A binder for this site on a bacterial P-II family nitrogen regulatory protein has a mixed chemical problem to solve. The surface sets aromatic and aliphatic side chains, which favor burial, among acidic and basic ones, which need water or a polar partner. Our starting binder is a nanobody, and both chains are numbered sequentially, without an antibody numbering scheme.

The target: MTLPKHPRTLLVIIAEAALEKSLARDVRRLGAHGYTVYDVRGAGHSGIREGSWEADRSIEMKVICEAEVADRIAAHVLAEYGANFGLSLFFAAVDVLRPGKY

The starting nanobody: QVQLVESGGGLVQAGGSLRLSCAASGNLYDINIYGWYRQTPGSQRELVATIKIYRRTGAGNTNYVDSVKGRFTISGDNAKNTVYLQMSSLKPEDTAVYYCNLKDFDKDDGGIYDYWGQGTQVTVSS

Every structure and binding outcome here is a computed prediction, and none comes from an experiment. Each candidate makes one or more replacements in the incumbent, the best design so far, and is compared with it.

## Threonine at 110

G110, in the binder's CDR3, only grazes the target's S22 and R25. Is predicted binding gained or reduced with G110T?

Neither; it's about the same. The threonine rests against both residues and hydrogen-bonds to R25. There seems to be room for a small side chain, but filling it earns no promotion.

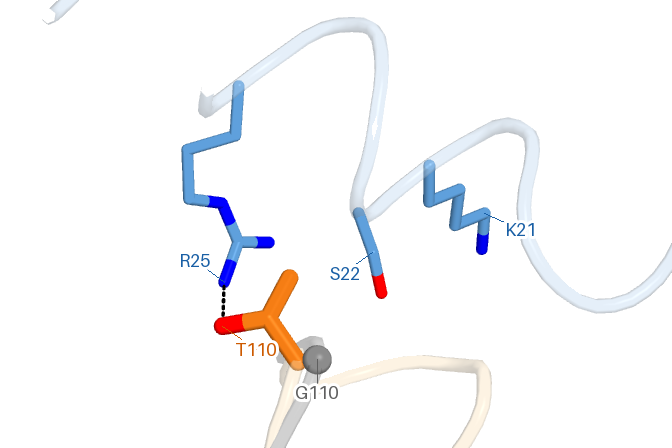
G110T beside the target's K21, S22 and R25, with the old side chain in gray, the new in orange and target residues in blue. The close-ups each come from a single predicted structure, whose polar contacts are dashed; the text follows the consensus of the predictions, so the two can differ.

## Two replacements in CDR3

The binder's F105 lies against the target's A18, L19 and F85, while D109 makes a backbone hydrogen bond to target R25. Is there any predicted binding penalty from F105V with D109Y?

Yes, a penalty. Y109 keeps the backbone bond and binder G111 adds one to target S22, but V105 touches only F85. Valine may be too short to span this hydrophobic patch, though this pair alone cannot assign blame.

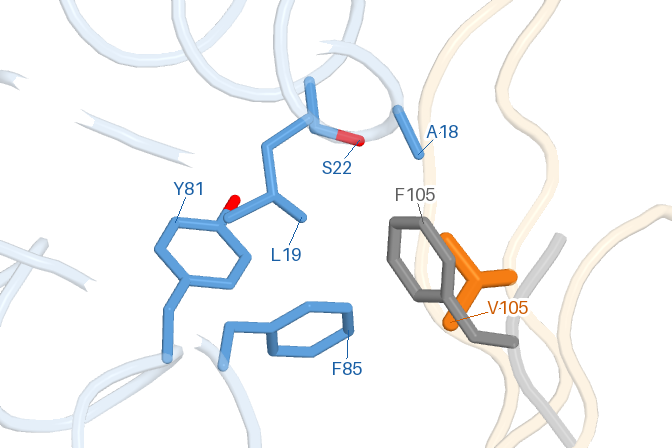
F105V with the target's A18, L19, S22, Y81 and F85.

## Tyrosine at 31

In CDR1, I31 leans on the target's F85. Is the I31Y variant expected to hold onto the target as well as before?

No, it holds on less well. The tyrosine keeps F85, reaches target A18 and hydrogen-bonds to target E16, so the contacts do not explain the loss. One possibility is that the ring crowds a spot where the binder's K52 and Y54 already engage E16.

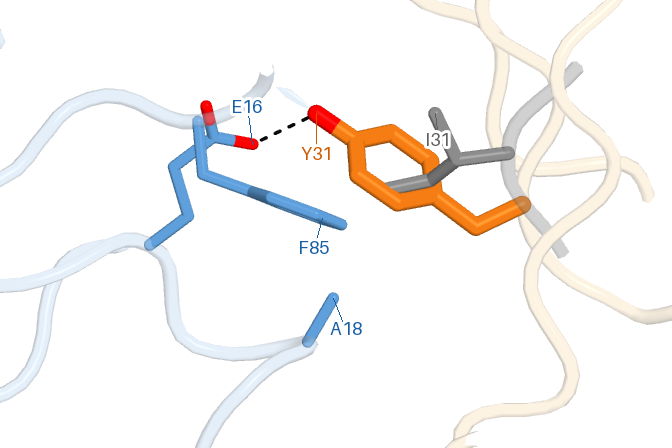
I31Y with the target's E16, A18 and F85.

## Positions 54 and 110

Y54, in CDR2, sits against the target's E16 and hydrogen-bonds to it; G110 skims target S22 and R25. Should we consider Y54Q with G110Y a predicted downgrade from the incumbent?

Yes, a downgrade. Q54 leaves E16 for target A55, touching it and bonding to its backbone. Y110 meets the target's R25 and D26 and hydrogen-bonds to E80, while binder D109 loses its backbone bond to R25. The bulky ring may disturb CDR3, but either replacement could be responsible.

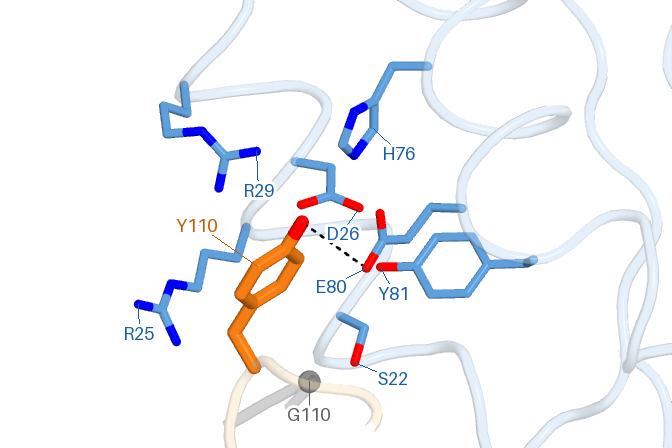
G110Y among the target's S22, R25, D26, R29, H76, E80 and Y81.

## Leucine at 105

The binder's F105 covers the target's A18, L19 and F85. Does F105L raise or lower predicted binding?

Neither, to any real degree. Leucine gives up L19 but still bridges A18 and F85, suggesting that a hydrophobic side chain with enough reach can stand in for the ring. The incumbent stays.

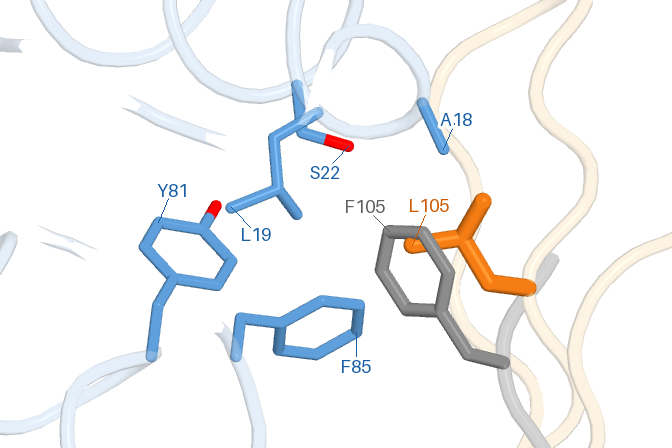
F105L with the target's A18, L19, S22, Y81 and F85.

## Tyrosine at 109

D109 engages the target's R25 through a backbone hydrogen bond. Any modelled binding penalty from D109Y by itself?

None, and no bonus either. The bond survives, as a main-chain interaction often can when the side chain changes. This points to valine as the likelier culprit in the earlier F105V and D109Y pair.

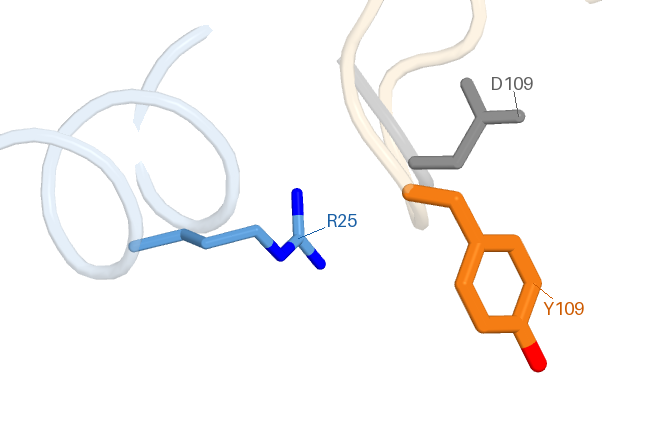
D109Y next to the target's R25.

## Lysine at 109

D109K reverses the charge at that same position, with its backbone bond to target R25. Is this variant predicted to hold on as well as before?

Yes, and even better, so it becomes the incumbent. The only contact is still that backbone bond, which leaves the gain unexplained. Since tyrosine was neutral, removing the acid seems insufficient; the positive charge may help balance the binder's nearby aspartates.

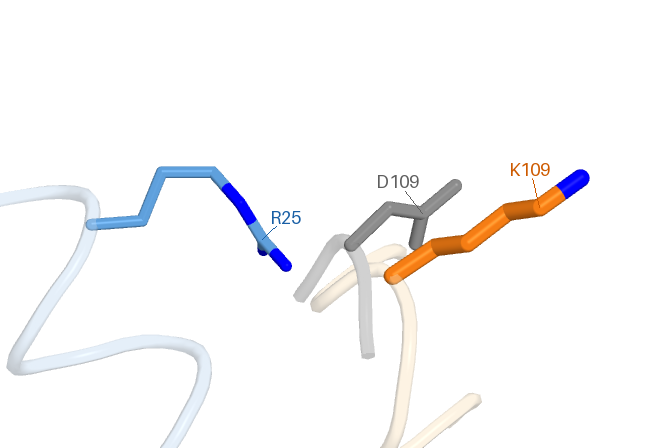
D109K next to the target's R25.

## Positions 52, 54 and 109

The binder's K52 forms a salt bridge with target E16, hydrogen-bonds to the backbone of N84 and lies against F85. Y54 bonds to E16 too and touches target A55, while K109 has its backbone bond to R25. Is combining K52L, Y54I and K109D a predicted downgrade?

Yes, a severe one. The candidate cannot be placed reliably on the target, so there are no new contacts to read. Swapping two polar partners of E16 for hydrocarbon plausibly leaves that acid unsatisfied, but the candidate also undoes the previous gain, and the effects cannot be separated.

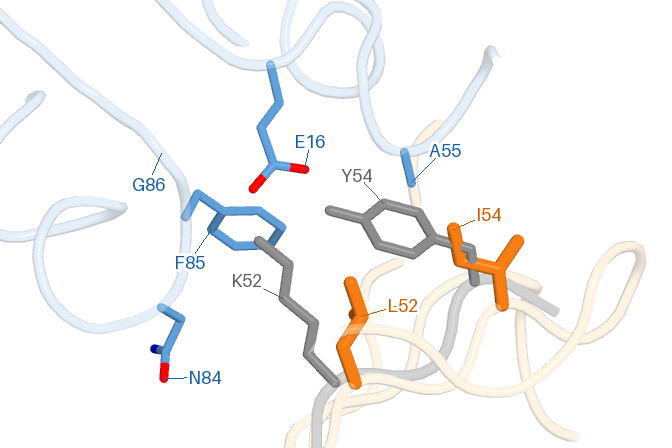
K52L and Y54I, laid onto the earlier design's pose, with the target's E16, A55, N84, F85 and G86.

## A replacement in each loop

The binder's I33 touches target N84 and F85, T57 touches target S52, and F105 now rests on L19 and F85. Is predicted binding gained or reduced with I33V, T57Q and F105H?

Reduced. V33 keeps both neighbors, Q57 moves to target W53, and H105 meets Y81 and F85. The pose shifts: binder T50, N63 and G110 gain hydrogen bonds, while D108 loses its salt bridge to target K21 and its backbone bond to R25. Histidine may be too polar for this patch, though it is only one of three suspects.

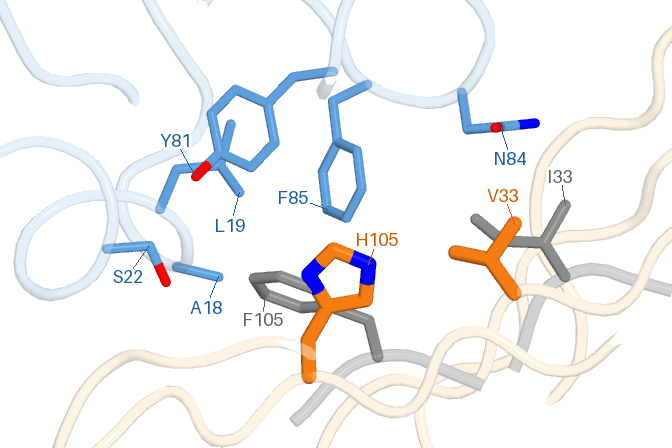
F105H and I33V with the target's A18, L19, S22, Y81, N84 and F85.

## Glutamate at 54

The binder's Y54 hydrogen-bonds to target E16 and nestles against A55. Does Y54E carry a predicted binding penalty?

No, nor a bonus, and the incumbent stands. The glutamate merely brushes the target's own E54 and A55. The tyrosine's bond to E16 appears dispensable, perhaps because binder K52 remains to pair with that acid.

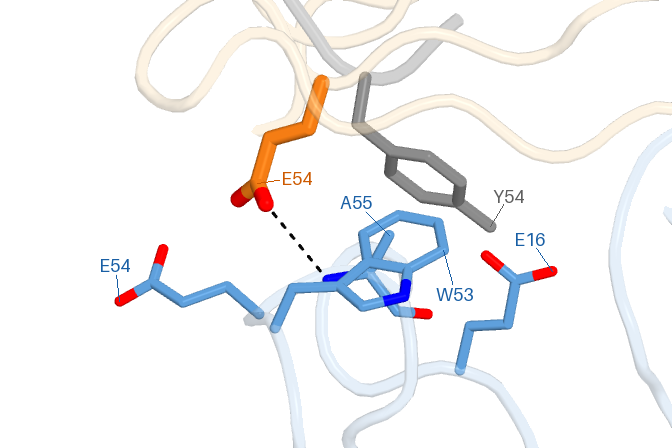
Binder Y54E with the target's E16, W53, E54 and A55.

## Positions 57 and 105

T57 contacts the target's S52, and F105 its L19 and F85. With T57E and F105L, is the binder expected to hold on as well as before?

Yes, and better still; this is the new incumbent. E57 lies against target W53 and E54 and bonds to the E54 backbone, despite the neighboring like charge. L105 touches A18 and F85. Binder I112 now meets target Y81 and F85, and G111 makes a backbone bond to S22, while D108 lets go of K21 and R25.

F105L was neutral in an earlier background, which hints at a role for E57, but the gain belongs to the pair.

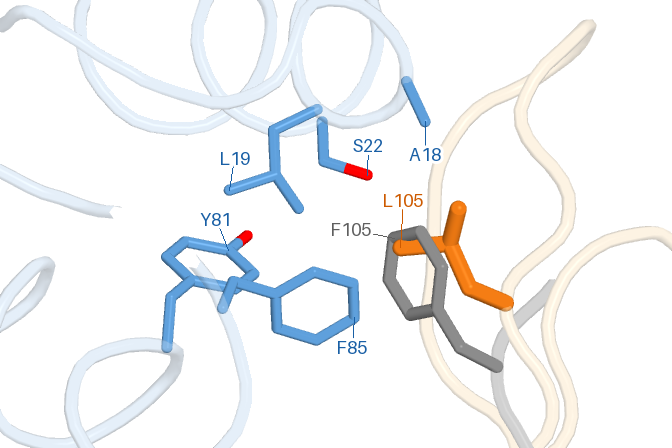
F105L with the target's A18, L19, S22, Y81 and F85.

## Positions 103 and 110

The binder's K103 hardly reaches target N84, and G110 now has a backbone hydrogen bond to R25. Would K103N with G110Y count as a predicted downgrade?

Yes, a steep one. N103 remains peripheral, and Y110 presses against target S22 and R25. Binder I31 picks up A18, but the backbone bonds from positions 109, 110 and 111 all disappear.

Both candidates containing G110Y lose ground and lose backbone bonding. A large ring may distort this stretch where threonine fits, although G110Y is never tested alone.

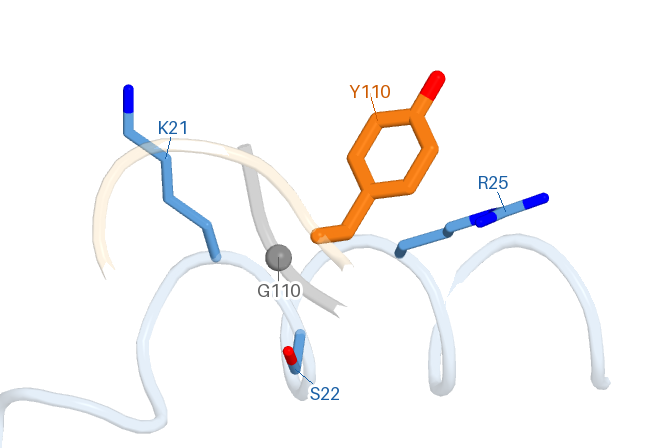
G110Y with the target's K21, S22 and R25.

## Aspartate at 111

The binder's G111 makes a backbone hydrogen bond to target S22. Does predicted binding rise or fall with G111D?

Neither; it's essentially unchanged. D111 forms a salt bridge with target R25, binder G110 takes over the bond to S22, and I31 reaches A18, while K52 loses touch with F85. The new ion pair may only repay the cost of shedding water and rearranging, and it is not carried forward.

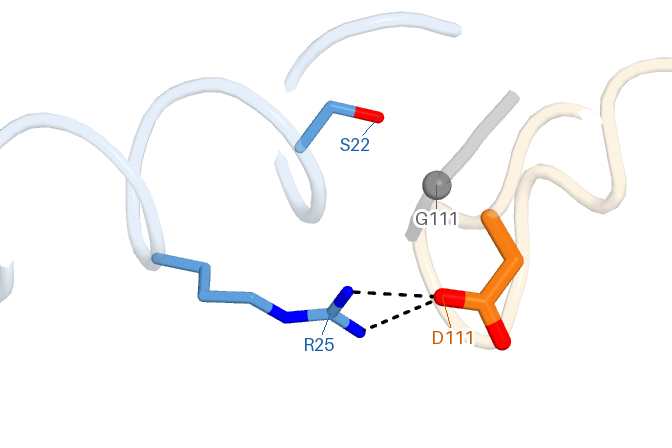
G111D with the target's S22 and R25.

## Serine at 56

R56, in CDR2, forms a salt bridge with the target's E54. Any predicted binding penalty from R56S?

None, and no benefit either. Serine scarcely reaches E54, so this bridge probably contributes little, as is common when water competes for both charges. The incumbent keeps R56.

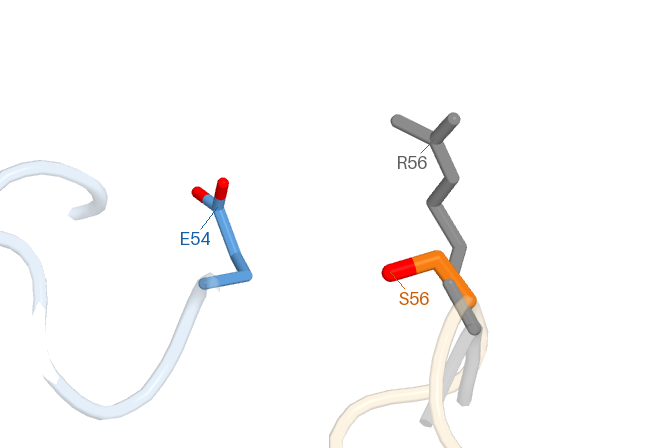
R56S beside the target's E54.

## Positions 31, 56 and 112

The binder's I31 touches target F85, R56 pairs with target E54, and I112 rests on Y81 and F85. Is a candidate with I31V, R56S and I112Y expected to hold on as well as before?

Yes, and more firmly, so it takes over as incumbent. V31 keeps F85, and S56 again only brushes E54. Y112 lies across the target's E80, Y81 and F85 and hydrogen-bonds to N84. Binder Y54 adds contacts with target A18 and E54, and E57 bonds to the A55 backbone.

R56S alone was neutral, so the other two are likelier contributors. Tyrosine is an attractive explanation, offering a ring to the aromatics and a hydroxyl to polar neighbors, but no candidate isolates it.

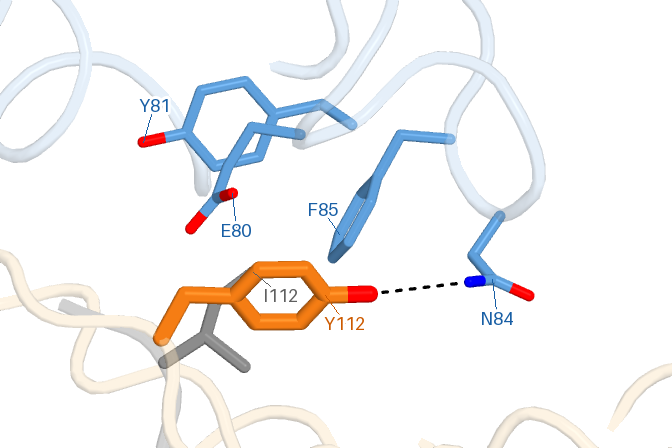
I112Y with the target's E80, Y81, N84 and F85.

## Asparagine at 52

The binder's K52 still pairs with target E16, bonds to the N84 backbone and lies along F85. Should K52N be considered a predicted downgrade from the incumbent?

Yes, a large one. Asparagine retains only the bond to N84. Binder Y54 also loses target A18, and Y112 loses N84 and F85. Lysine probably matters for both its charged tip and its long hydrocarbon stem, which would fit the collapse of the candidate containing K52L.

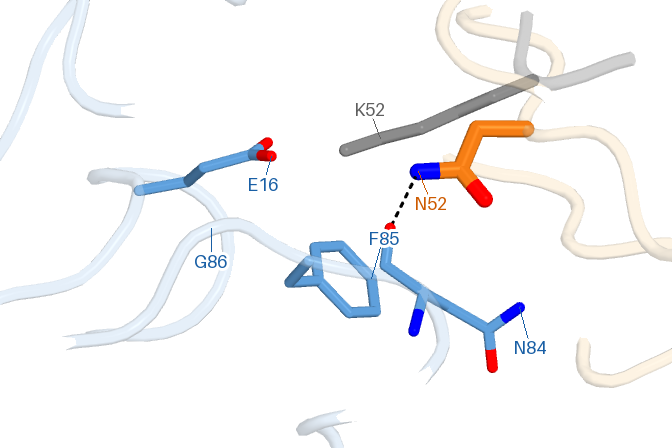
K52N with the target's E16, N84, F85 and G86.

## What this target wants

The best design overall carries I31V, R56S, T57E, F105L, D109K and I112Y. It is predicted to bind far better than the start, with a confidently modelled interface.

Its sequence: QVQLVESGGGLVQAGGSLRLSCAASGNLYDVNIYGWYRQTPGSQRELVATIKIYRSEGAGNTNYVDSVKGRFTISGDNAKNTVYLQMSSLKPEDTAVYYCNLKDLDKDKGGYYDYWGQGTQVTVSS

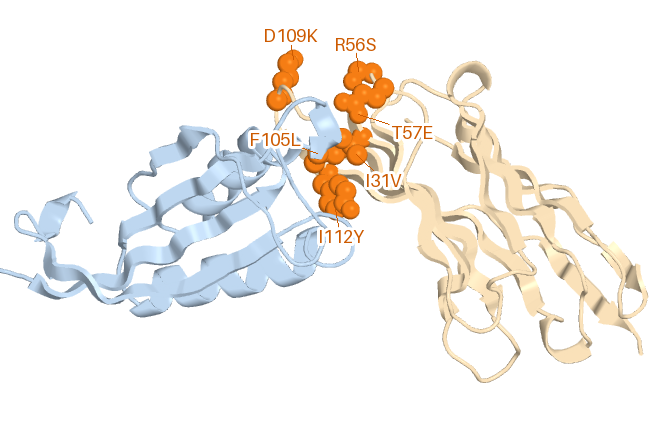
The final complex, with the target in pale blue, the binder in pale orange and side chains that differ from the start as orange spheres.

The predictions favor surrounding the target's F85 with binder positions 31, 33, 52, 105 and 112. Lysine at 52 is the clearest requirement, joining target E16, N84 and F85. The best design pairs it with compact aliphatic residues at 31 and 33 and a tyrosine at 112 that extends to target E80 and Y81. Position 105 suits leucine or phenylalanine, hydrophobic and long enough to reach target A18 or L19.

Toward the edges, the predictions favor glutamate at 57 alongside L105, where it contacts target W53 and the backbone of E54 and A55. Glycines at 110 and 111 supply backbone bonds to target R25 and S22, though small replacements are tolerated. Lysine is preferred at 109 for reasons the contacts leave open, while binder positions 54 and 56 are more forgiving.

Avoid replacing K52 or putting tyrosine at 31. On less direct evidence, also avoid a large ring at 110 and a short or polar residue at 105. An added hydrogen bond or salt bridge is not enough, by itself, to improve predicted binding at this site.